The target is a Nif11-like leader peptide family natural product from Polyangium, possibly a single domain of it: MSKKSVEELIGRALTDVEFRKKLLAAPEATLTAEGYEAGPEVIEAIKSANPDEVNAMAQGLESQMAQRKAAS

The starting binder is an antibody Fv: VH: QVQLVQSGAEVKKPGSSVKVSCKASGGSSKLYAISWVRQAPGQGLEWMGGINRILGITNYAQKFQGRVTITADESTSTAYMELSSLRSEDTAVYYCARSKNIFAYGPHLAYVWGQGTLVTVSS VL: AIRMTQSPSSVSASVGDRVTITCRASQGIGPLLAWYQQKPGRAPKLLISTASSLQSGVPSRFSGGGSGRGFTLTISSLQLEDFATYYCQQILLVPPTFGQGTKVEIK

A model of the two together, with the target as the first chain:
């Protein structure tokens, strides 16, 4: 797996609600269907993530992005 | 099980710097955010900053901006916190802590804690 | 930064007592609050994530509640090993600030 591919995966999971829902519900199937290459370490990390915490991180990122946009 | 092992206690003079290490074992550290929290004698917990290398994000508490540098070495699974221009009020136990959430962009739950490193700043 | 205020600052209690600790946020944080236990000379230990989710290996006498601005940690029947300092932490925004702590002491 490449570092850039994992970074893209995380970024998409934080910003795309539908992708996030699918990814958390069925990690391997979603990664395969969407064309992501992820090793067993990454897959295990996704499976062990608390969905409420992930949703909250998505809200936090949205808030941080809004703050940066307002300041520019 | 993941463990975080920190470097040993240090005694420092005012005006100097300290660099505390935090080595992860039992898993890949690069996937998870690492943060640094300190605790002065008899005081509460104070968040200093954190790093997530996958997302390329390093954040610092405003109080420490300009004095703290948090880095990580992927090849050794070790994170570092360096605090410069030390003052007596910087005497504290310094903890590293790690997330379990690969999606942590900044704030995170501290699922795993290092044992702490006492840094004493005195003349 | 989001301010987190715990009450009480300390509580004296006996084994078997019910103890409730309160944490208030200066703004809404949804359920994004953690509770940690710290014994003297030891690192903190995560007890509860996201206001109410009990961590694996934490006794069922611990429970968390609340959302938005007001949160509680309850120990239903205090045990000898529960005498410690408890901290809440908001995990919504950087910096993820801690409450000042609540010390639970033997009466």
């Amino acid at each position: 797996m490449s570092k850039k591919s994992v970074e893209e995966l995380i970024g998409r999971a934080l910003t795309d609600v539908e992708f996030r829902k699918k990814l958390l519900a069925a990690p391997e199937a979603t990664l395969t269907a969407e064309g992501y290459e992820a090793g067993p370490e990454v897959i295990e990390a996704i499976k062990s993530a608390n969905p409420d915490e992930v949703n909250a991180m998505a809200q936090g990122l949205e808030s941080q992005m809004a703050q940066r946009k307002a300041a520019s | 099980q993941v463990q975080l092992v920190q470097s040993g206690a240090e005694v420092k003079k005012p005006g100097s710097s300290v660099k505390v290490s935090c080595k992860a074992s039992g898993g890949s550290s690069k996937l998870y955010a690492i943060s640094w929290v300190r605790q002065a004698p008899g005081q509460g917990l104070e968040w200093m900053g954190g790093i997530n290398r996958i997302l390329g994000i390093t954040n610092y508490a405003q109080k420490f901006q300009g004095r703290v540098t948090i880095t990580a070495d992927e090849s050794t699974s070790t994170a570092y916190m360096e605090l410069s221009s030390l003052r007596s009020e910087d005497t504290a136990v310094y903890y590293c802590a790690r997330s379990k959430n690969i999606f942590a962009y900044g704030p995170h739950l501290a699922y795993v804690w290092g044992q702490g490193t006492l840094v004493t700043v005195s003349s | 930064a989001i301010r987190m205020t715990q009450s009480p600052s300390s509580v004296s209690a006996s084994v078997g007592d019910r103890v409730t600790i309160t944490c208030r946020a200066s703004q809404g944080i949804g359920p994004l609050l953690a509770w940690y236990q710290q014994k003297p000379g030891r690192a903190p230990k995560l007890l509860i994530s996201t206001a109410s989710s009990l961590q694996s290996g934490v006794p069922s006498r611990f429970s968390g509640g609340g959302s938005g601005r007001g949160f509680t940690l309850t120990i239903s029947s205090l045990q000898l090993e529960d005498f410690a300092t408890y901290y809440c932490q908001q995990i919504l925004l950087v910096p993820p600030t801690f409450g000042q702590g609540t010390k639970v002491e033997i009466k």

The site is a mostly helical surface, with a hydrophobic patch around I10, A13, L23, I46 and V54 and the acidic residues E7, E41 and E53 nearby. CDR-H3 occupies the patch, CDR-H2 lies against V6, E7 and I10, CDR-H1 meets E41 and A45, and the light chain touches A56. Binder residues carry the prefix H: or L: for the heavy or light chain, and target residues have none. Numbering runs sequentially along each chain, rather than by an antibody scheme.

All structures and outcomes here come from computation, and no affinity has been measured. Each step edits the incumbent, the best design so far, and is compared with it.

We begin in CDR-H3 with H:N101→Y + H:F103→T. The asparagine rests against E53, while the phenylalanine sits among I10, A13, L23, I46, A49 and V54. The variant is predicted to bind worse and is set aside. It cannot be placed reliably on the target, so there are no new contacts to read. Threonine is probably too small and polar to fill the space the ring leaves, although the added bulk at H:101 may contribute.

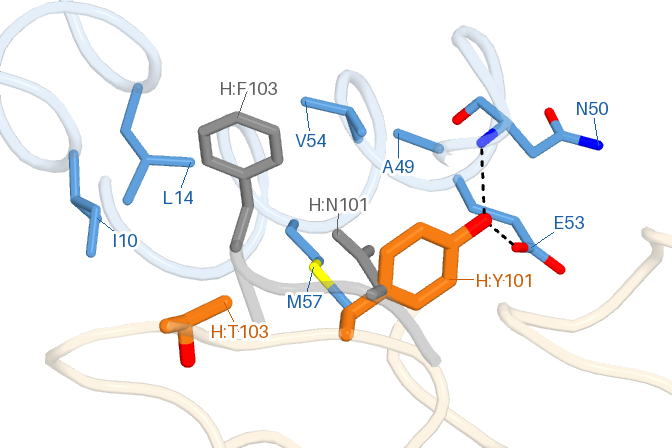
H:N101→Y + H:F103→T near I10, A49, E53 and V54, with old side chains in gray, new ones in orange and target residues in blue. Each close-up shows one of several predicted models, with close polar atoms joined by dashes; the discussion ignores those that don't recur across predictions.

Next comes H:F103→R + H:Y105→T. Besides the phenylalanine in the patch, this replaces a tyrosine that lies along M57, G60, L61 and Q64 and hydrogen-bonds to the G60 backbone. The modelled interface deteriorates sharply, and the starting design stays. The binding geometry is again uncertain. Burying arginine's charge among nonpolar side chains would be costly, but its effect cannot be separated from that of the threonine.

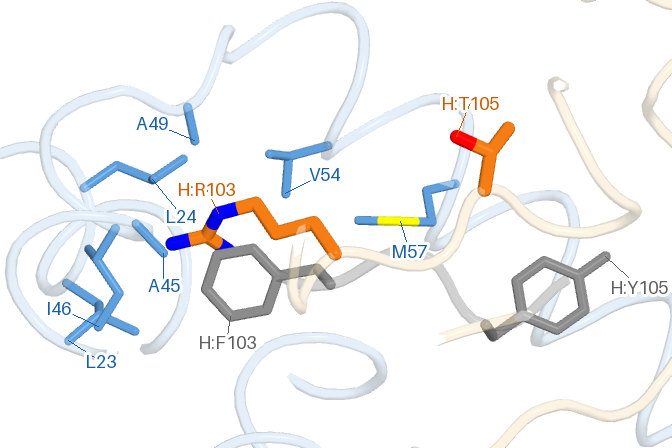
H:F103→R + H:Y105→T with L23, I46, V54 and M57.

H:L31→K + L:L92→P changes a CDR-H1 leucine that leans on E41 and a CDR-L3 leucine that just grazes A56 and G60. The pair underperforms in silico and is dropped. Lysine beside a glutamate looks attractive, but no dependable model emerges to show a salt bridge. The leucine's nonpolar surface may be missed at H:31, or proline may distort CDR-L3.

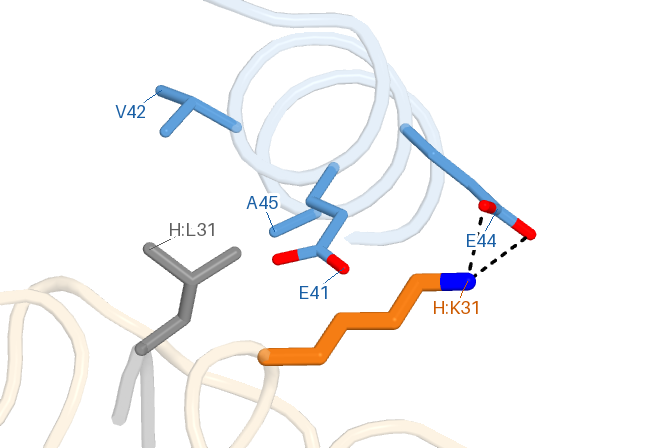
H:L31→K beside E41, V42, E44 and A45.

The following step, H:I34→V + H:I54→V, trims two isoleucines by a carbon each. H:I34 has no lasting contact with the target, whereas H:I54 in CDR-H2 touches V6, E7 and I10. Predicted binding is essentially unchanged, so the incumbent stays. H:V34 remains out of contact, and H:V54 keeps V6 and I10 but loses E7. Elsewhere, H:Y105 gains a hydrogen bond to Q64 and L:L92 settles against G60. Valine seems to preserve the hydrophobic contact that matters here.

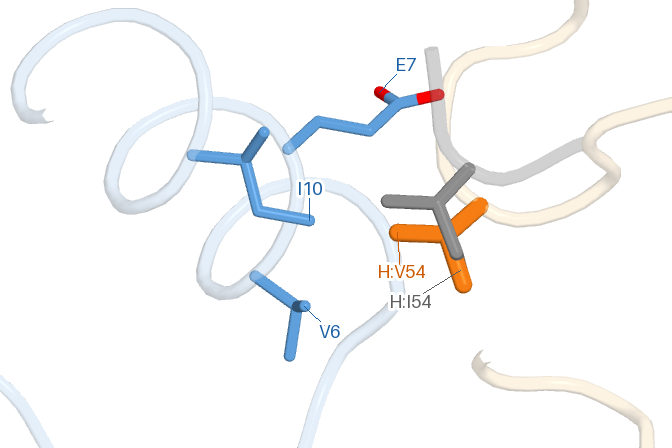
H:I54→V against V6, E7 and I10.

H:Y105→I is a single edit, removing the ring that runs along M57, G60, L61 and Q64 together with its backbone hydrogen bond. This design is predicted to bind better and becomes the incumbent. The isoleucine contacts L14 and L61. Around it, H:L55 moves from I10 to E7, H:I102 loses touch with I10, and H:Y111 comes to rest against E53. A compact aliphatic group apparently suits the leucines well enough to outweigh the lost hydrogen bond.

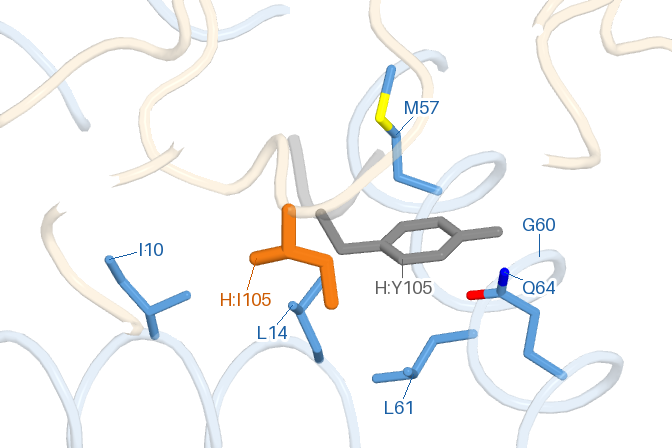
H:Y105→I among I10, L14, M57, G60, L61 and Q64.

Two residues along the loop, H:P107→F replaces a proline that only brushes M57. The variant underperforms in silico and is not kept. Its position on the target is unresolved, and the proline's faint contact does not explain the result. One possibility is that its restricted backbone helps hold CDR-H3 in shape.

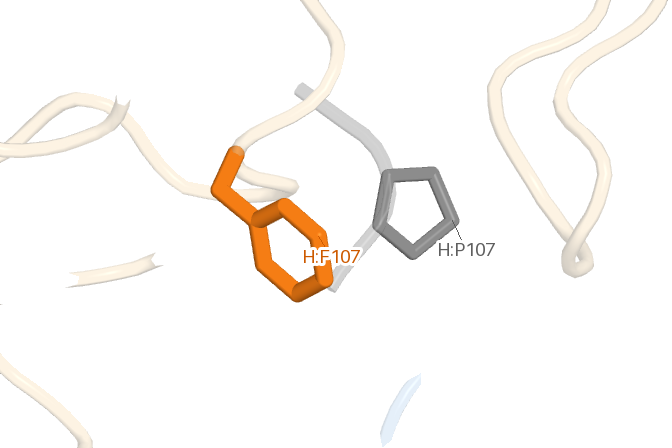
H:P107→F, with the variant overlaid on the earlier design's pose and no target residue near enough to be drawn.

H:L109→K puts a positive charge in place of a CDR-H3 leucine lying against E53. The modelled interface deteriorates, leaving the incumbent in place. Without a trustworthy complex, we cannot see whether lysine reaches the carboxylate. The position may prefer an uncharged side chain, since moving an amine out of water can cost more than an ion pair returns.

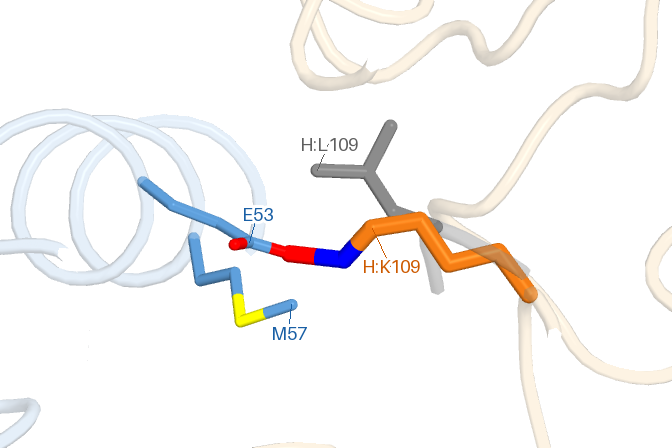
H:L109→K near E53 and M57.

H:K30→S + L:G30→V edits CDR-H1 and CDR-L1, at residues that make no persistent contact with the target. The result outperforms the incumbent in silico, and both edits are carried forward. H:S30 lightly touches E41, L:V30 rests on Q59, and nearby L:L32 now reaches M57. Valine offers a packing surface that glycine lacks, which is a plausible source of the gain, though the serine may share in it.

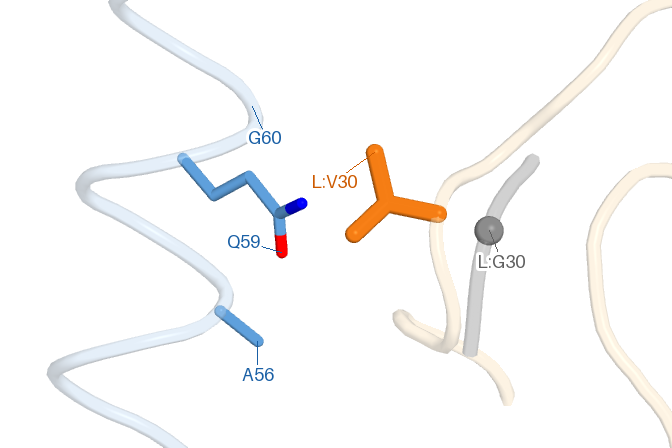
L:G30→V facing A56, Q59 and G60.

In H:Y32→S + L:S53→A, the heavy-chain tyrosine covers A45, while the CDR-L2 serine has only a glancing contact with D52. The variant is predicted to bind much worse and is discarded. Neither new residue holds on to the target, and H:L31 comes away from E41 and V42. H:R53 forms a salt bridge with E41 and H:L55 returns to I10, without making up the loss. My inference is that the ring both covers A45 and supports its neighbour, although the light-chain edit is not tested alone.

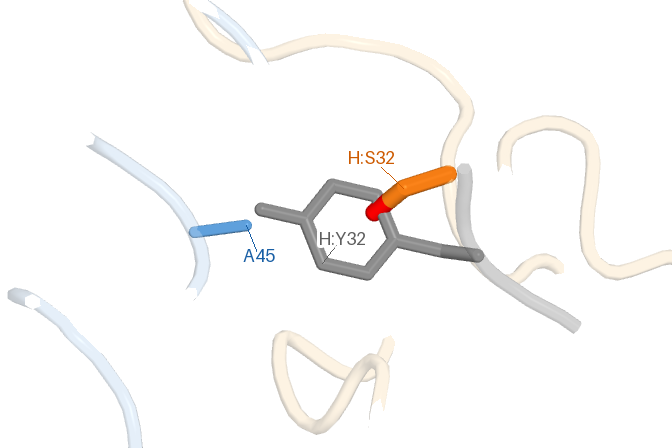
H:Y32→S opposite A45.

H:L109→M + L:L93→E replaces the leucine against E53 and a CDR-L3 leucine that contacts Q64. The modelled interface improves, and this design takes over with both edits. Yet H:M109 only skims E53, and L:E93 scarcely reaches Q64, so the contacts do not account for the gain. Methionine does keep H:109 uncharged and nonpolar, unlike the earlier lysine, and glutamate may be comfortable at an exposed edge.

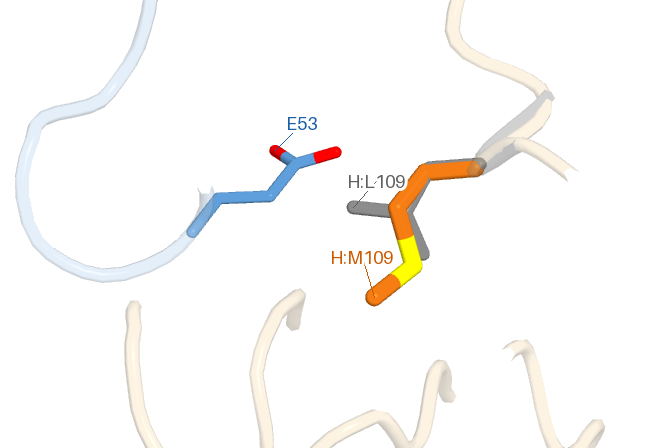
H:L109→M beside E53.

Now consider H:N101→K + L:L32→I. In the incumbent, the asparagine hydrogen-bonds to E53 and lies against both E53 and M57, while the CDR-L1 leucine touches A56 and M57. Predicted binding is far worse, and the pair is rejected. No convincing bound arrangement is found. As with tyrosine earlier, a larger side chain at H:101 may not fit where asparagine does. Isoleucine's branching close to the backbone could also disturb the contact with M57.

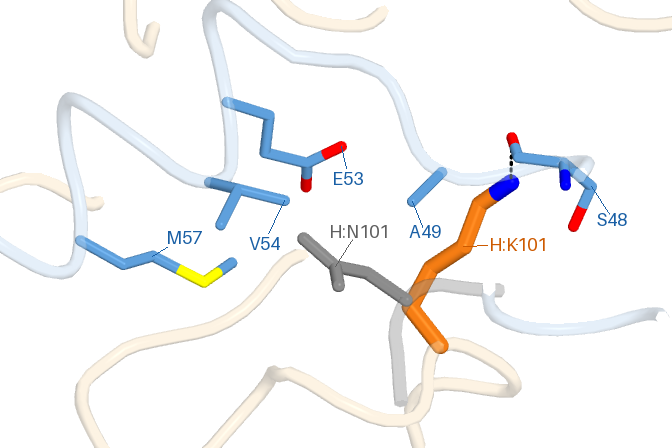
H:N101→K with A49, E53, V54 and M57.

H:I102→Y + H:F103→I roughly exchanges aliphatic and aromatic character between neighbours. H:I102 by now contacts I10, A45 and I46, and H:F103 still fills the patch from A13 and L23 to V54. The variant underperforms badly in silico and goes no further. The model cannot settle on a complex. Keeping the pair largely hydrophobic is evidently not enough: tyrosine may crowd H:102, and isoleucine may underfill the space at H:103.

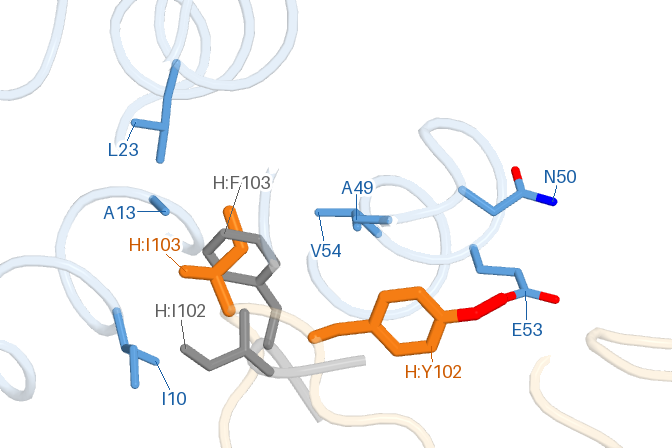
H:I102→Y + H:F103→I among I10, A13, L23, A49 and V54.

H:I105→W brings a ring back to a position where isoleucine now touches just L14. The design is predicted to bind worse, so isoleucine stays. Tryptophan spreads over L14, M57, G60, L61 and Q64 and hydrogen-bonds to the M57 backbone. H:S28 also meets E41, and H:L55 shifts from E7 to I10. However, H:N101 loses its hydrogen bond to E53 and L:V30 leaves A56. Both tyrosine and tryptophan touch more of the target than isoleucine and fare worse, suggesting that a large ring here keeps the rest of the interface from seating well.

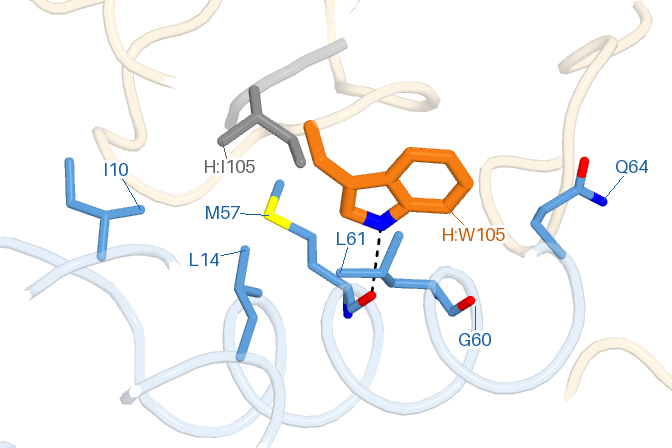
H:I105→W among I10, L14, M57, G60, L61 and Q64.

With H:S28→R + L:L92→M, the residues replaced are a CDR-H1 serine in faint contact with E41 and the leucine that now lies on G60 and Q64. The modelled interface deteriorates, and neither edit is retained. Arginine rests against E41 without forming a salt bridge. L:M92 makes a hydrogen bond to Q64 through its backbone but no longer has leucine's packing. That lost fit may be the cost, in keeping with the earlier proline variant, though both changes came with a second edit.

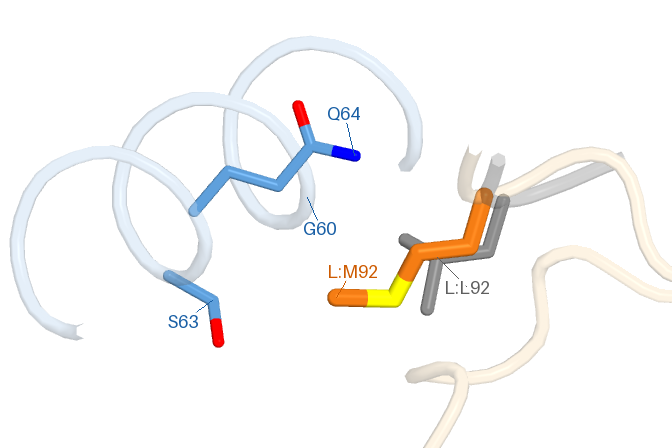
L:L92→M near G60, S63 and Q64.

H:Y32→L + L:V30→G changes the tyrosine over A45 and restores glycine where valine contacts A56 and Q59. This variant is predicted to bind far worse, and the incumbent stands. H:L32 still reaches A45, but L:G30 loses hold of the target. Contacts from H:L31 to E41 and from H:I54 to E7 also disappear, as does the hydrogen bond from H:N101 to E53. The result fits a useful role for valine at L:30 and for the ring at H:32, without telling us which matters more.

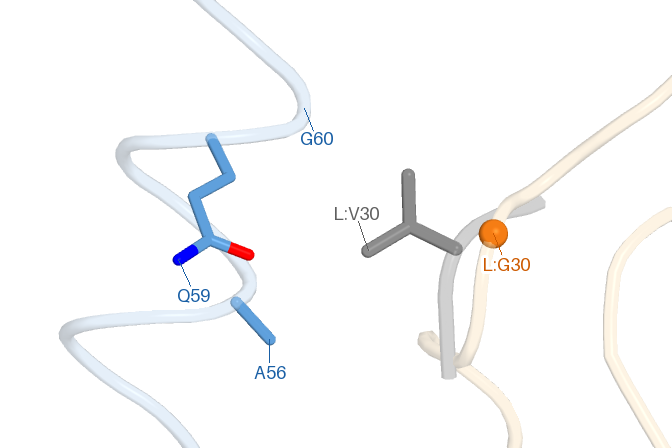
L:V30→G facing A56, Q59 and G60.

H:I102→W + H:A104→H enlarges the residues on either side of H:F103: the isoleucine against I10, A45 and I46, and an alanine against M57. The design underperforms by a wide margin in silico and is dropped. Its placement is too uncertain to interpret. Crowding is the likely problem, which would also fit the earlier tyrosine at H:102, and histidine adds polarity as well as bulk beside M57.

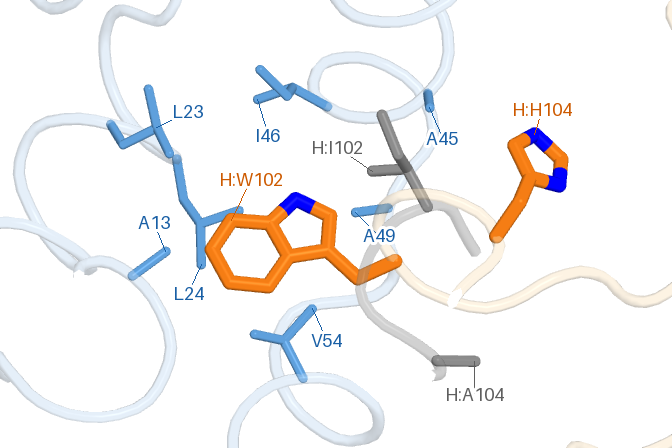
H:I102→W + H:A104→H with A13, L23, A45, I46, A49 and V54.

H:Y111→H + L:T50→H changes two neighbours of E53. The CDR-H3 tyrosine lies against it and hydrogen-bonds to it, and the CDR-L2 threonine also touches it. The modelled interface deteriorates severely, and the edits are not adopted. H:H111 has no stable target contact, while L:H50 meets N50 and forms its own hydrogen bond to E53. The binder shifts, pulling H:L31 off E41 and V42 and H:Y32 off A45. Holding E53 from a different position may be incompatible with keeping CDR-H1 seated.

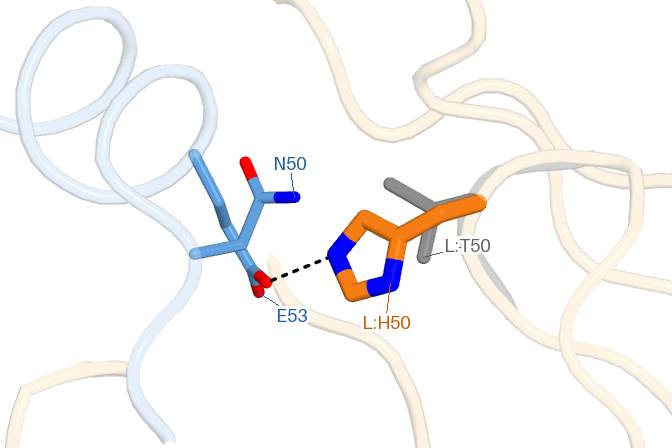
L:T50→H near N50 and E53, with the old binder superimposed on the new pose.

The best design overall carries H:K30→S + H:Y105→I + H:L109→M + L:G30→V + L:L93→E. It is predicted to bind far better than the start, and its interface is modelled with confidence.

Its sequence is: VH: QVQLVQSGAEVKKPGSSVKVSCKASGGSSSLYAISWVRQAPGQGLEWMGGINRILGITNYAQKFQGRVTITADESTSTAYMELSSLRSEDTAVYYCARSKNIFAIGPHMAYVWGQGTLVTVSS VL: AIRMTQSPSSVSASVGDRVTITCRASQGIVPLLAWYQQKPGRAPKLLISTASSLQSGVPSRFSGGGSGRGFTLTISSLQLEDFATYYCQQILEVPPTFGQGTKVEIK

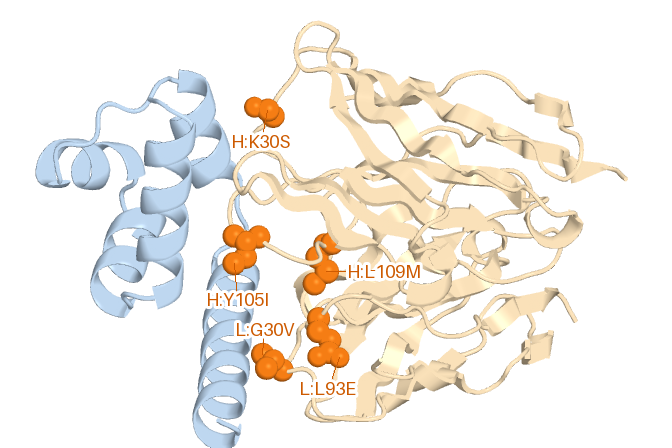
The whole final complex, with the target in pale blue, the binder in pale orange and side chains that differ from the start as orange spheres.

For this target, the predictions favor a closely fitted hydrophobic CDR-H3. That means phenylalanine at H:103 in the patch, isoleucine at H:102 against I10, A45 and I46, and a small residue at H:104 beside M57. Single edits give the clearest support to isoleucine over a large ring at H:105, near L14, and to keeping proline at H:107. The other preferences rest mostly on paired edits and are less certain.

Around this core, the models favor neutral hydrogen-bond donors for E53, namely H:N101 and H:Y111, with a nonpolar residue at H:109. On one flank they favor H:Y32 over A45, H:L31 against E41 and V42, and isoleucine or valine at H:54 against V6 and I10. On the other, they favor the aliphatic side chains L:V30, L:L32 and L:L92 along the helix from A56 to Q64.

The predictions argue against small or charged replacements for H:F103, extra bulk beside it, and adding lysine or arginine merely because a glutamate is close. An added contact or hydrogen bond appears worthwhile only when the rest of the interface stays seated.